# Nanobody variants against an L7Ae-family ribosomal protein

A glycine at the end of the target's last helix marked the binding site, exposing its backbone between a nonpolar patch and the C-terminal tail. The target was ribosomal protein L7Ae/L30e/S12e/Gadd45 from Thermoanaerobacteraceae, and the binder was a 118-residue nanobody.

Target sequence: MSGIRSVRQYLGLGQRAGQVVSGDFVVRVKLRKKEAHLVIVAGDAAASTVRDIERLAKHASVPVVKFGTKMELGSALGRSPRAVVAVLNKPLADRILEILGGTKGE

Starting nanobody: QVQLVESGGGMVQPGGSLRLSCAASGFTFSGSLMSWVRRAPGKGPEWVSTIYADNGYINYADSVKGRFTISRDNAKNTLYLQMNSLKPEDTALYYCAALSAMSGRRHWGQGTQVTVSS

Predicted complex (target, then binder):
Amino acid sequence: MSGIRSVRQYLGLGQRAGQVVSGDFVVRVKLRKKEAHLVIVAGDAAASTVRDIERLAKHASVPVVKFGTKMELGSALGRSPRAVVAVLNKPLADRILEILGGTKGE
Amino acid sequence: QVQLVESGGGMVQPGGSLRLSCAASGFTFSGSLMSWVRRAPGKGPEWVSTIYADNGYINYADSVKGRFTISRDNAKNTLYLQMNSLKPEDTALYYCAALSAMSGRRHWGQGTQVTVSS
Repeated sequence: MSGIRSVRQYLGLGQRAGQVVSGDFVVRVKLRKKEAHLVIVAGDAAASTVRDIERLAKHASVPVVKFGTKMELGSALGRSPRAVVAVLNKPLADRILEILGGTKGE
Repeated sequence: QVQLVESGGGMVQPGGSLRLSCAASGFTFSGSLMSWVRRAPGKGPEWVSTIYADNGYINYADSVKGRFTISRDNAKNTLYLQMNSLKPEDTALYYCAALSAMSGRRHWGQGTQVTVSS
């Protein structure tokens, strides 16, 4: 094994550590409280949900990335399909963004 | 077709400055996730900096914080890296990278060489 962790694996670790939340309502709450450091939206999320989340995240200065499907995000977290996920830990969010932004082999 | 073309590399003395540019085409530049990655001789790729256009997110590797500034100009579809207080350890081939948020492929430029020596 090369030892490179995927975004999926980091989301799973974050969920087990209490550093990730999922679902439209709770993610909106975390954004309004400025407790989120990254939001991930599924590529098959409803357009109205994406628009609303992007608006809240922009207001809170939180990056939003599209990643995976609802099924894939749910699976990474050990949950049913999830349209929206928020990362509540800054170092974890930064690591995921680093992987998405420039880690070779991704 | 996505293209990323880096420029602005060259030779400078320690303590000098350079500004790298990355001209982008073939995708919507505004709202994209853009990064600088460097590869020093005999080493693997090292992440340098990332900018996310819509929310003002900017982050840097610890080794360059306070010395390097990432920025972009959406009107010119160009990503920049201002490099100040350059050190010999910054010698590397610097690549521009763009990433699709939908788990798509990462696109790389050809790189521009930065050499810091006396």

All structures and effects on binding described here were computed, so they are plausible estimates rather than measurements. Residues are numbered sequentially along each chain, not by an antibody scheme.

In the starting complex, binder Ser35 hydrogen-bonded to the backbone of that glycine, target Gly101. Binder Leu33 and Leu99 lay against target Leu100, while CDR2 reached target Pro63, Val64, Asp94 and Leu97. Each trial made one mutation in the best design so far, called the baseline, and was compared with it.

## Trial 1: R106N

R106N, in CDR3, was predicted to weaken binding. The arginine had hydrogen-bonded to the backbone of target Ile99 and Leu100 and rested against target Gly102, whereas the variant could not be placed reliably. Asparagine was probably too short to reach the carbonyls at the helix end.

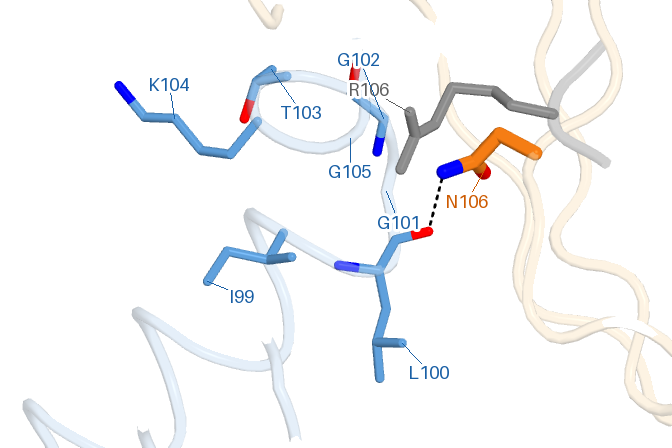
R106N near target Ile99 to Gly105, with the old side chain in gray, the new one in orange and target residues in blue. Only one of the repeated predictions is pictured each time, with dashes for its possible hydrogen bonds; a bond that most other predictions lack is treated as absent in the text.

## Trial 2: R106H

R106H gave a predicted loss, and the arginine was kept. No dependable binding geometry emerged. Histidine can donate a hydrogen bond, but it is shorter than arginine and mostly uncharged, which may suit the partially negative end of a helix less well.

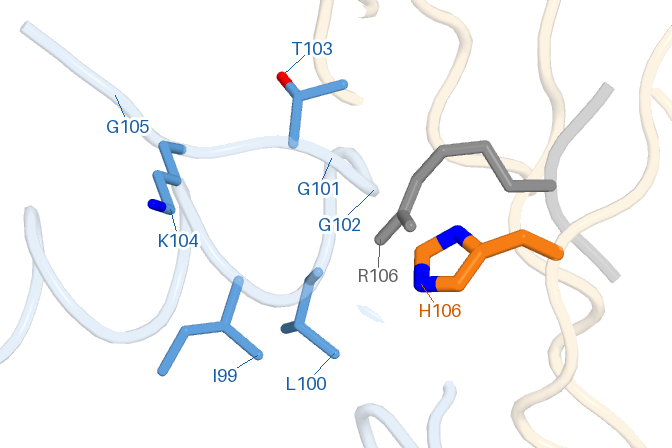
R106H beside target Ile99, Leu100, Gly101 and Gly102.

## Trial 3: Y57K

The CDR2 mutation Y57K was expected to hurt. The tyrosine had lain against target Pro63 and Leu97 and hydrogen-bonded to target Asp94; with lysine, the arrangement of the complex was uncertain. Although lysine could in principle pair with the aspartate, its flexible chain was presumably a poor substitute for a flat ring.

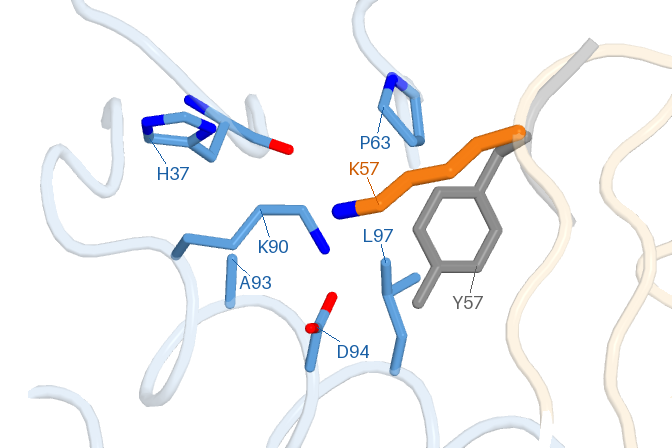
Y57K laid onto the earlier pose, with target Pro63, Lys90, Asp94 and Leu97.

## Trial 4: G56S

G56S produced a large predicted gain and entered the baseline. The CDR2 glycine had made no persistent contact, whereas serine met Ser61 in a target loop. Elsewhere, binder Leu99 gained contact with target Val65. The small side chain may have both filled a gap and restrained CDR2, seating the nanobody better.

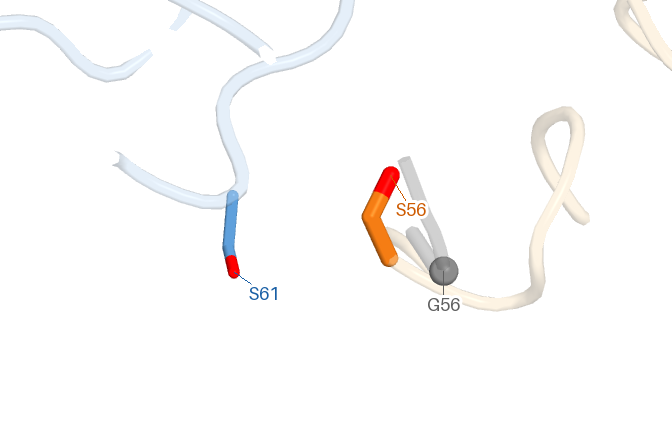
G56S next to target Ser61.

## Trial 5: Y57F

Y57F was predicted to be strongly deleterious. The tyrosine had contacted target Pro63, Asp94 and Leu97, but the variant had no well-defined placement. Phenylalanine lacks only the hydroxyl, which suggested that the hydrogen bond to target Asp94 mattered and that a ring alone was insufficient.

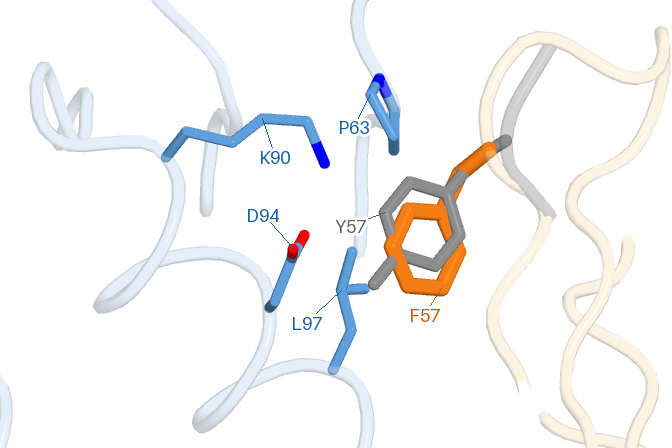
Y57F among target Pro63, Lys90, Asp94 and Leu97.

## Trial 6: M102F

In CDR3, M102F was predicted to be neutral, and methionine stayed. Both residues hydrogen-bonded to target Lys66 through their own backbone. Such a bond does not require a particular side chain, which probably explained the tolerance.

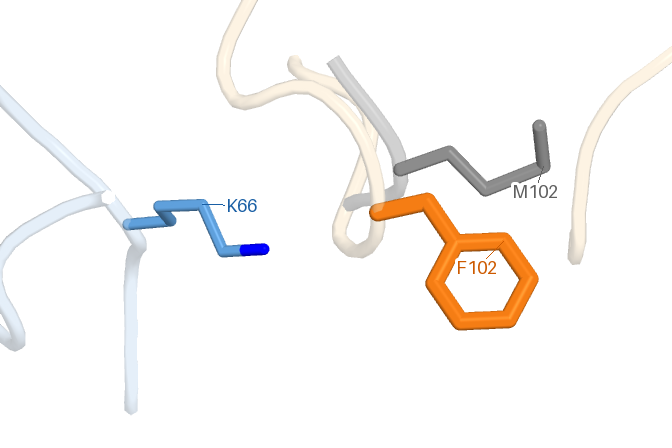
M102F beside target Lys66.

## Trial 7: D54S

The D54S variant was predicted to bind much more weakly. The CDR2 aspartate had only grazed target Lys58, yet serine left the binding mode unresolved. Attraction between opposite charges may have contributed, but so slight a contact did not explain the size of the loss.

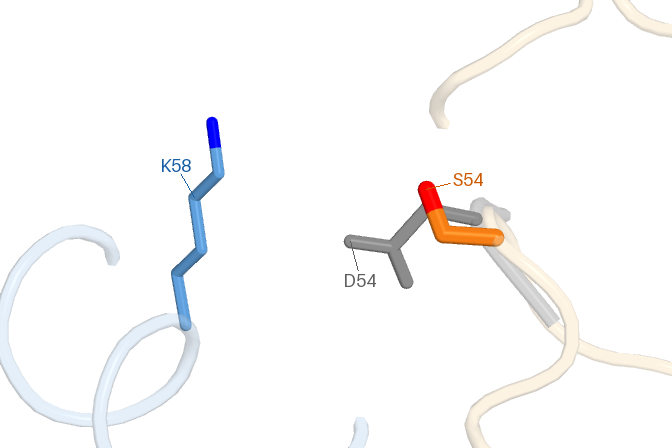
D54S near target Lys58.

## Trial 8: S56T

S56T made no appreciable difference to predicted binding and was not carried forward. Threonine did not maintain the serine's contact with target Ser61. That contact therefore seemed dispensable, and the earlier benefit may have come more from replacing a flexible glycine.

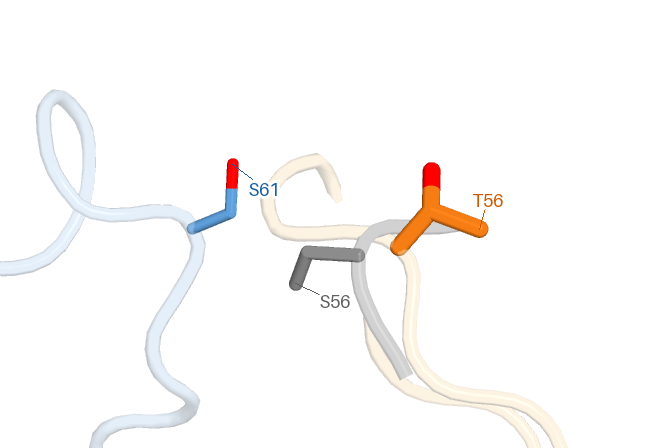
S56T alongside target Ser61.

## Trial 9: Y52F

A large predicted loss followed Y52F. This CDR2 tyrosine had sat against target Pro63 and Val64 and hydrogen-bonded to the Val64 backbone. Without the hydroxyl, no reliable complex was obtained, suggesting that this bond anchored the loop to the target strand.

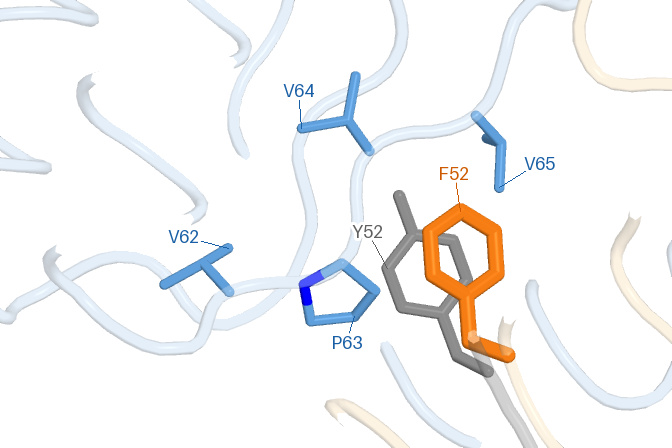
Y52F with target Val62, Pro63, Val64 and Val65.

## Trial 10: R106L

R106L was expected to hurt considerably. In this baseline the arginine lay against Lys104 in the target's tail, and the leucine variant could not be positioned with confidence. Together with asparagine and histidine, this result pointed to a need for arginine's reach, charge or hydrogen-bond donors, without separating them.

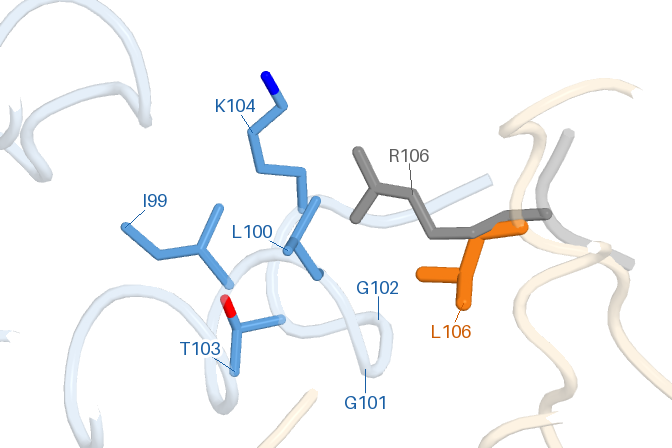
R106L superimposed on the earlier pose, near target Ile99 to Lys104.

## Trial 11: L33F

L33F, in CDR1, was predicted to weaken binding sharply. The leucine had nestled against target Leu97 and Leu100, while the variant's docking was uncertain. Both side chains are hydrophobic, so the likelier problem was fitting a larger, rigid ring against the helix.

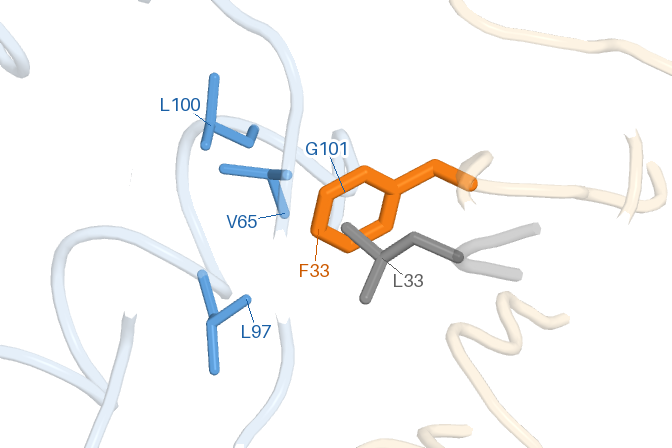
L33F facing target Val65, Leu97, Leu100 and Gly101.

## Trial 12: A97D

A97D was predicted to be highly deleterious. The alanine, at the base of CDR3, had lightly brushed target Gly101, and aspartate yielded no trustworthy arrangement. A carboxylate here would probably be shielded from water and close to the helix-end carbonyls, both unfavorable for a negative charge.

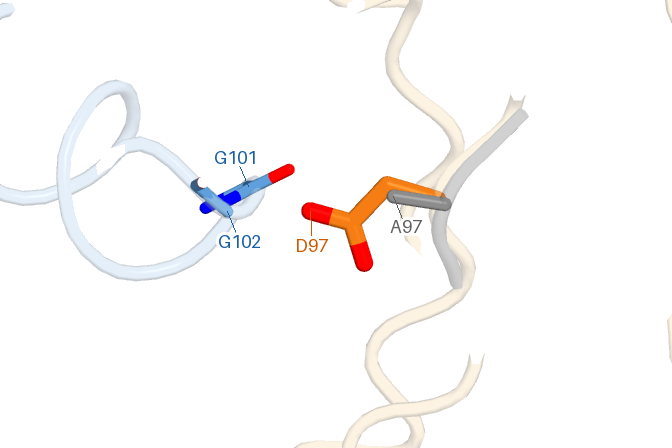
A97D laid onto the earlier pose, beside target Gly101 and Gly102.

## Trial 13: N59Y

With N59Y, the nanobody was predicted to bind far more weakly. The CDR2 asparagine had made only marginal contact with target Asp94, and the variant found no convincing placement. Crowding by the larger ring was possible, but the contacts did not establish a cause.

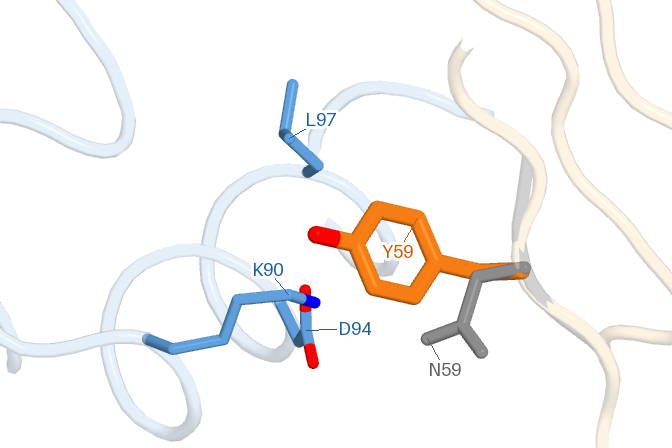
N59Y overlaid on the earlier pose, with target Lys90, Asp94 and Leu97.

## Trial 14: S100E

S100E was predicted to strengthen binding and joined G56S in the baseline. Neither serine nor glutamate made a lasting target contact at this CDR3 position, but the neighboring contacts changed. Binder Ala101 formed a backbone-to-backbone hydrogen bond with target Lys66, and binder Met102 gained contact with target Glu54 and Val64.

In exchange, Met102 lost its backbone bond to target Lys66, binder Leu33 lost contact with target Leu97, and binder Leu99 with target Val65. The benefit thus appeared indirect, perhaps arising from a shift of CDR3 along the target strand. Longer-range attraction to the positively charged target could also have contributed.

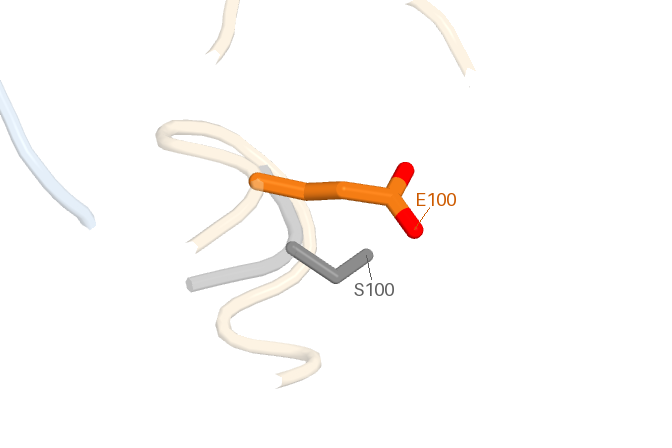
S100E, with no target residue close enough to be drawn.

## Trial 15: Y57E

Y57E brought a large predicted loss. The tyrosine had still bridged target Pro63, Asp94 and Leu97, whereas glutamate left the complex poorly defined. It removed the ring and the hydroxyl together, and its charge would probably repel target Asp94.

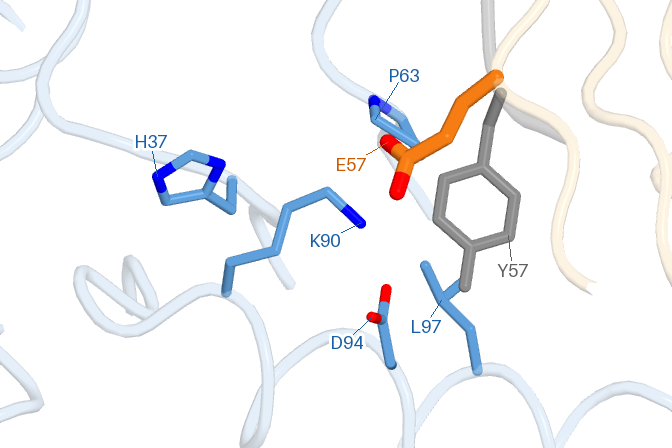
Y57E placed on the earlier pose, among target Pro63, Lys90, Asp94 and Leu97.

## Trial 16: D54Y

D54Y was expected to hurt and was not kept. Where the aspartate had merely skimmed target Lys58, tyrosine leaned on both Lys58 and Glu54 of that helix and hydrogen-bonded to the glutamate. Binder Met102, however, lost contact with target Lys66. Serine and tyrosine both removed a negative charge, which may have been worth more than the added contacts.

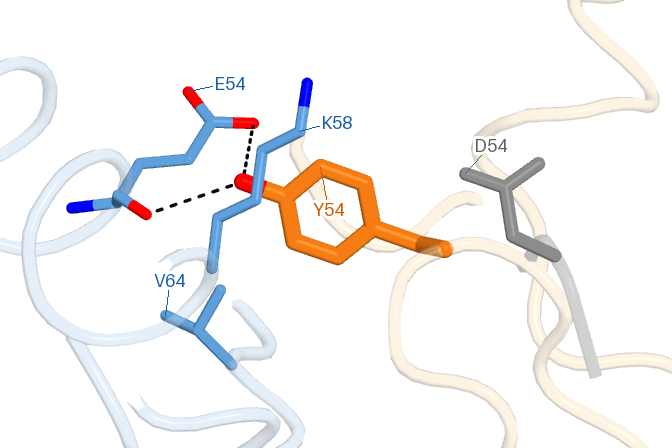
D54Y with the old binder laid onto the new pose, near target Glu54, Lys58 and Val64.

## Trial 17: G104Y

G104Y was predicted to weaken binding greatly. The CDR3 glycine had been at the edge of contact with target Lys66, and tyrosine reached target Phe67. Binder Tyr52 gained contact with target Val64, and binder Arg106 met target Gly102 and bonded to the backbone of target Ile99. Against this, binder Met102 lost target Val64 and Val65, and binder Tyr57 no longer rested against target Asp94. Accommodating the ring may have pulled CDR3 out of a better fit on the strand.

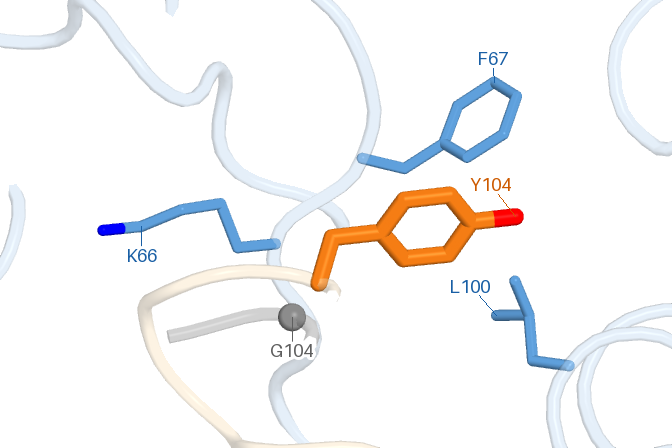
G104Y with target Lys66, Phe67 and Leu100.

## The design with G56S and S100E

The best design carried G56S and S100E and was predicted to bind much more tightly than the starting nanobody.

Final sequence: QVQLVESGGGMVQPGGSLRLSCAASGFTFSGSLMSWVRRAPGKGPEWVSTIYADNSYINYADSVKGRFTISRDNAKNTLYLQMNSLKPEDTALYYCAALEAMSGRRHWGQGTQVTVSS

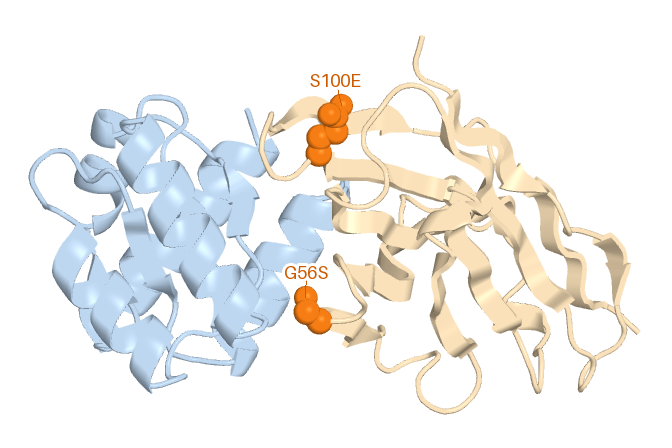
The final complex, with the target in pale blue, the binder in pale orange and the side chains from G56S and S100E as orange spheres.

## What the target wants from a binder

The predictions favored a binder that engaged both the target strand at Val64 to Lys66 and the end of the last helix, with hydrogen bonds to exposed backbone supported by nonpolar contact. In CDR2, they favored tyrosine at positions 52 and 57, with the rings on target Pro63 and the hydroxyls bonded to the target's Val64 backbone and Asp94, respectively. Arginine was preferred at binder position 106, where it bonded to the backbone of target Leu100 in the final design.

Binder Ala101 and Met102 lined the strand, while binder Ser35, Trp47, Leu99 and Trp108 covered the helix end and tail. Of these, only Met102 was varied, and it tolerated phenylalanine before S100E was introduced.

Binder positions with little direct contact also mattered. The predictions favored serine or threonine over glycine at 56, glutamate over serine at 100, and aspartate at 54. They disfavored removing either tyrosine hydroxyl, placing an acid at binder position 57 or 97, and introducing aromatic bulk at 33, 54, 59 or 104, even where the ring made new contacts.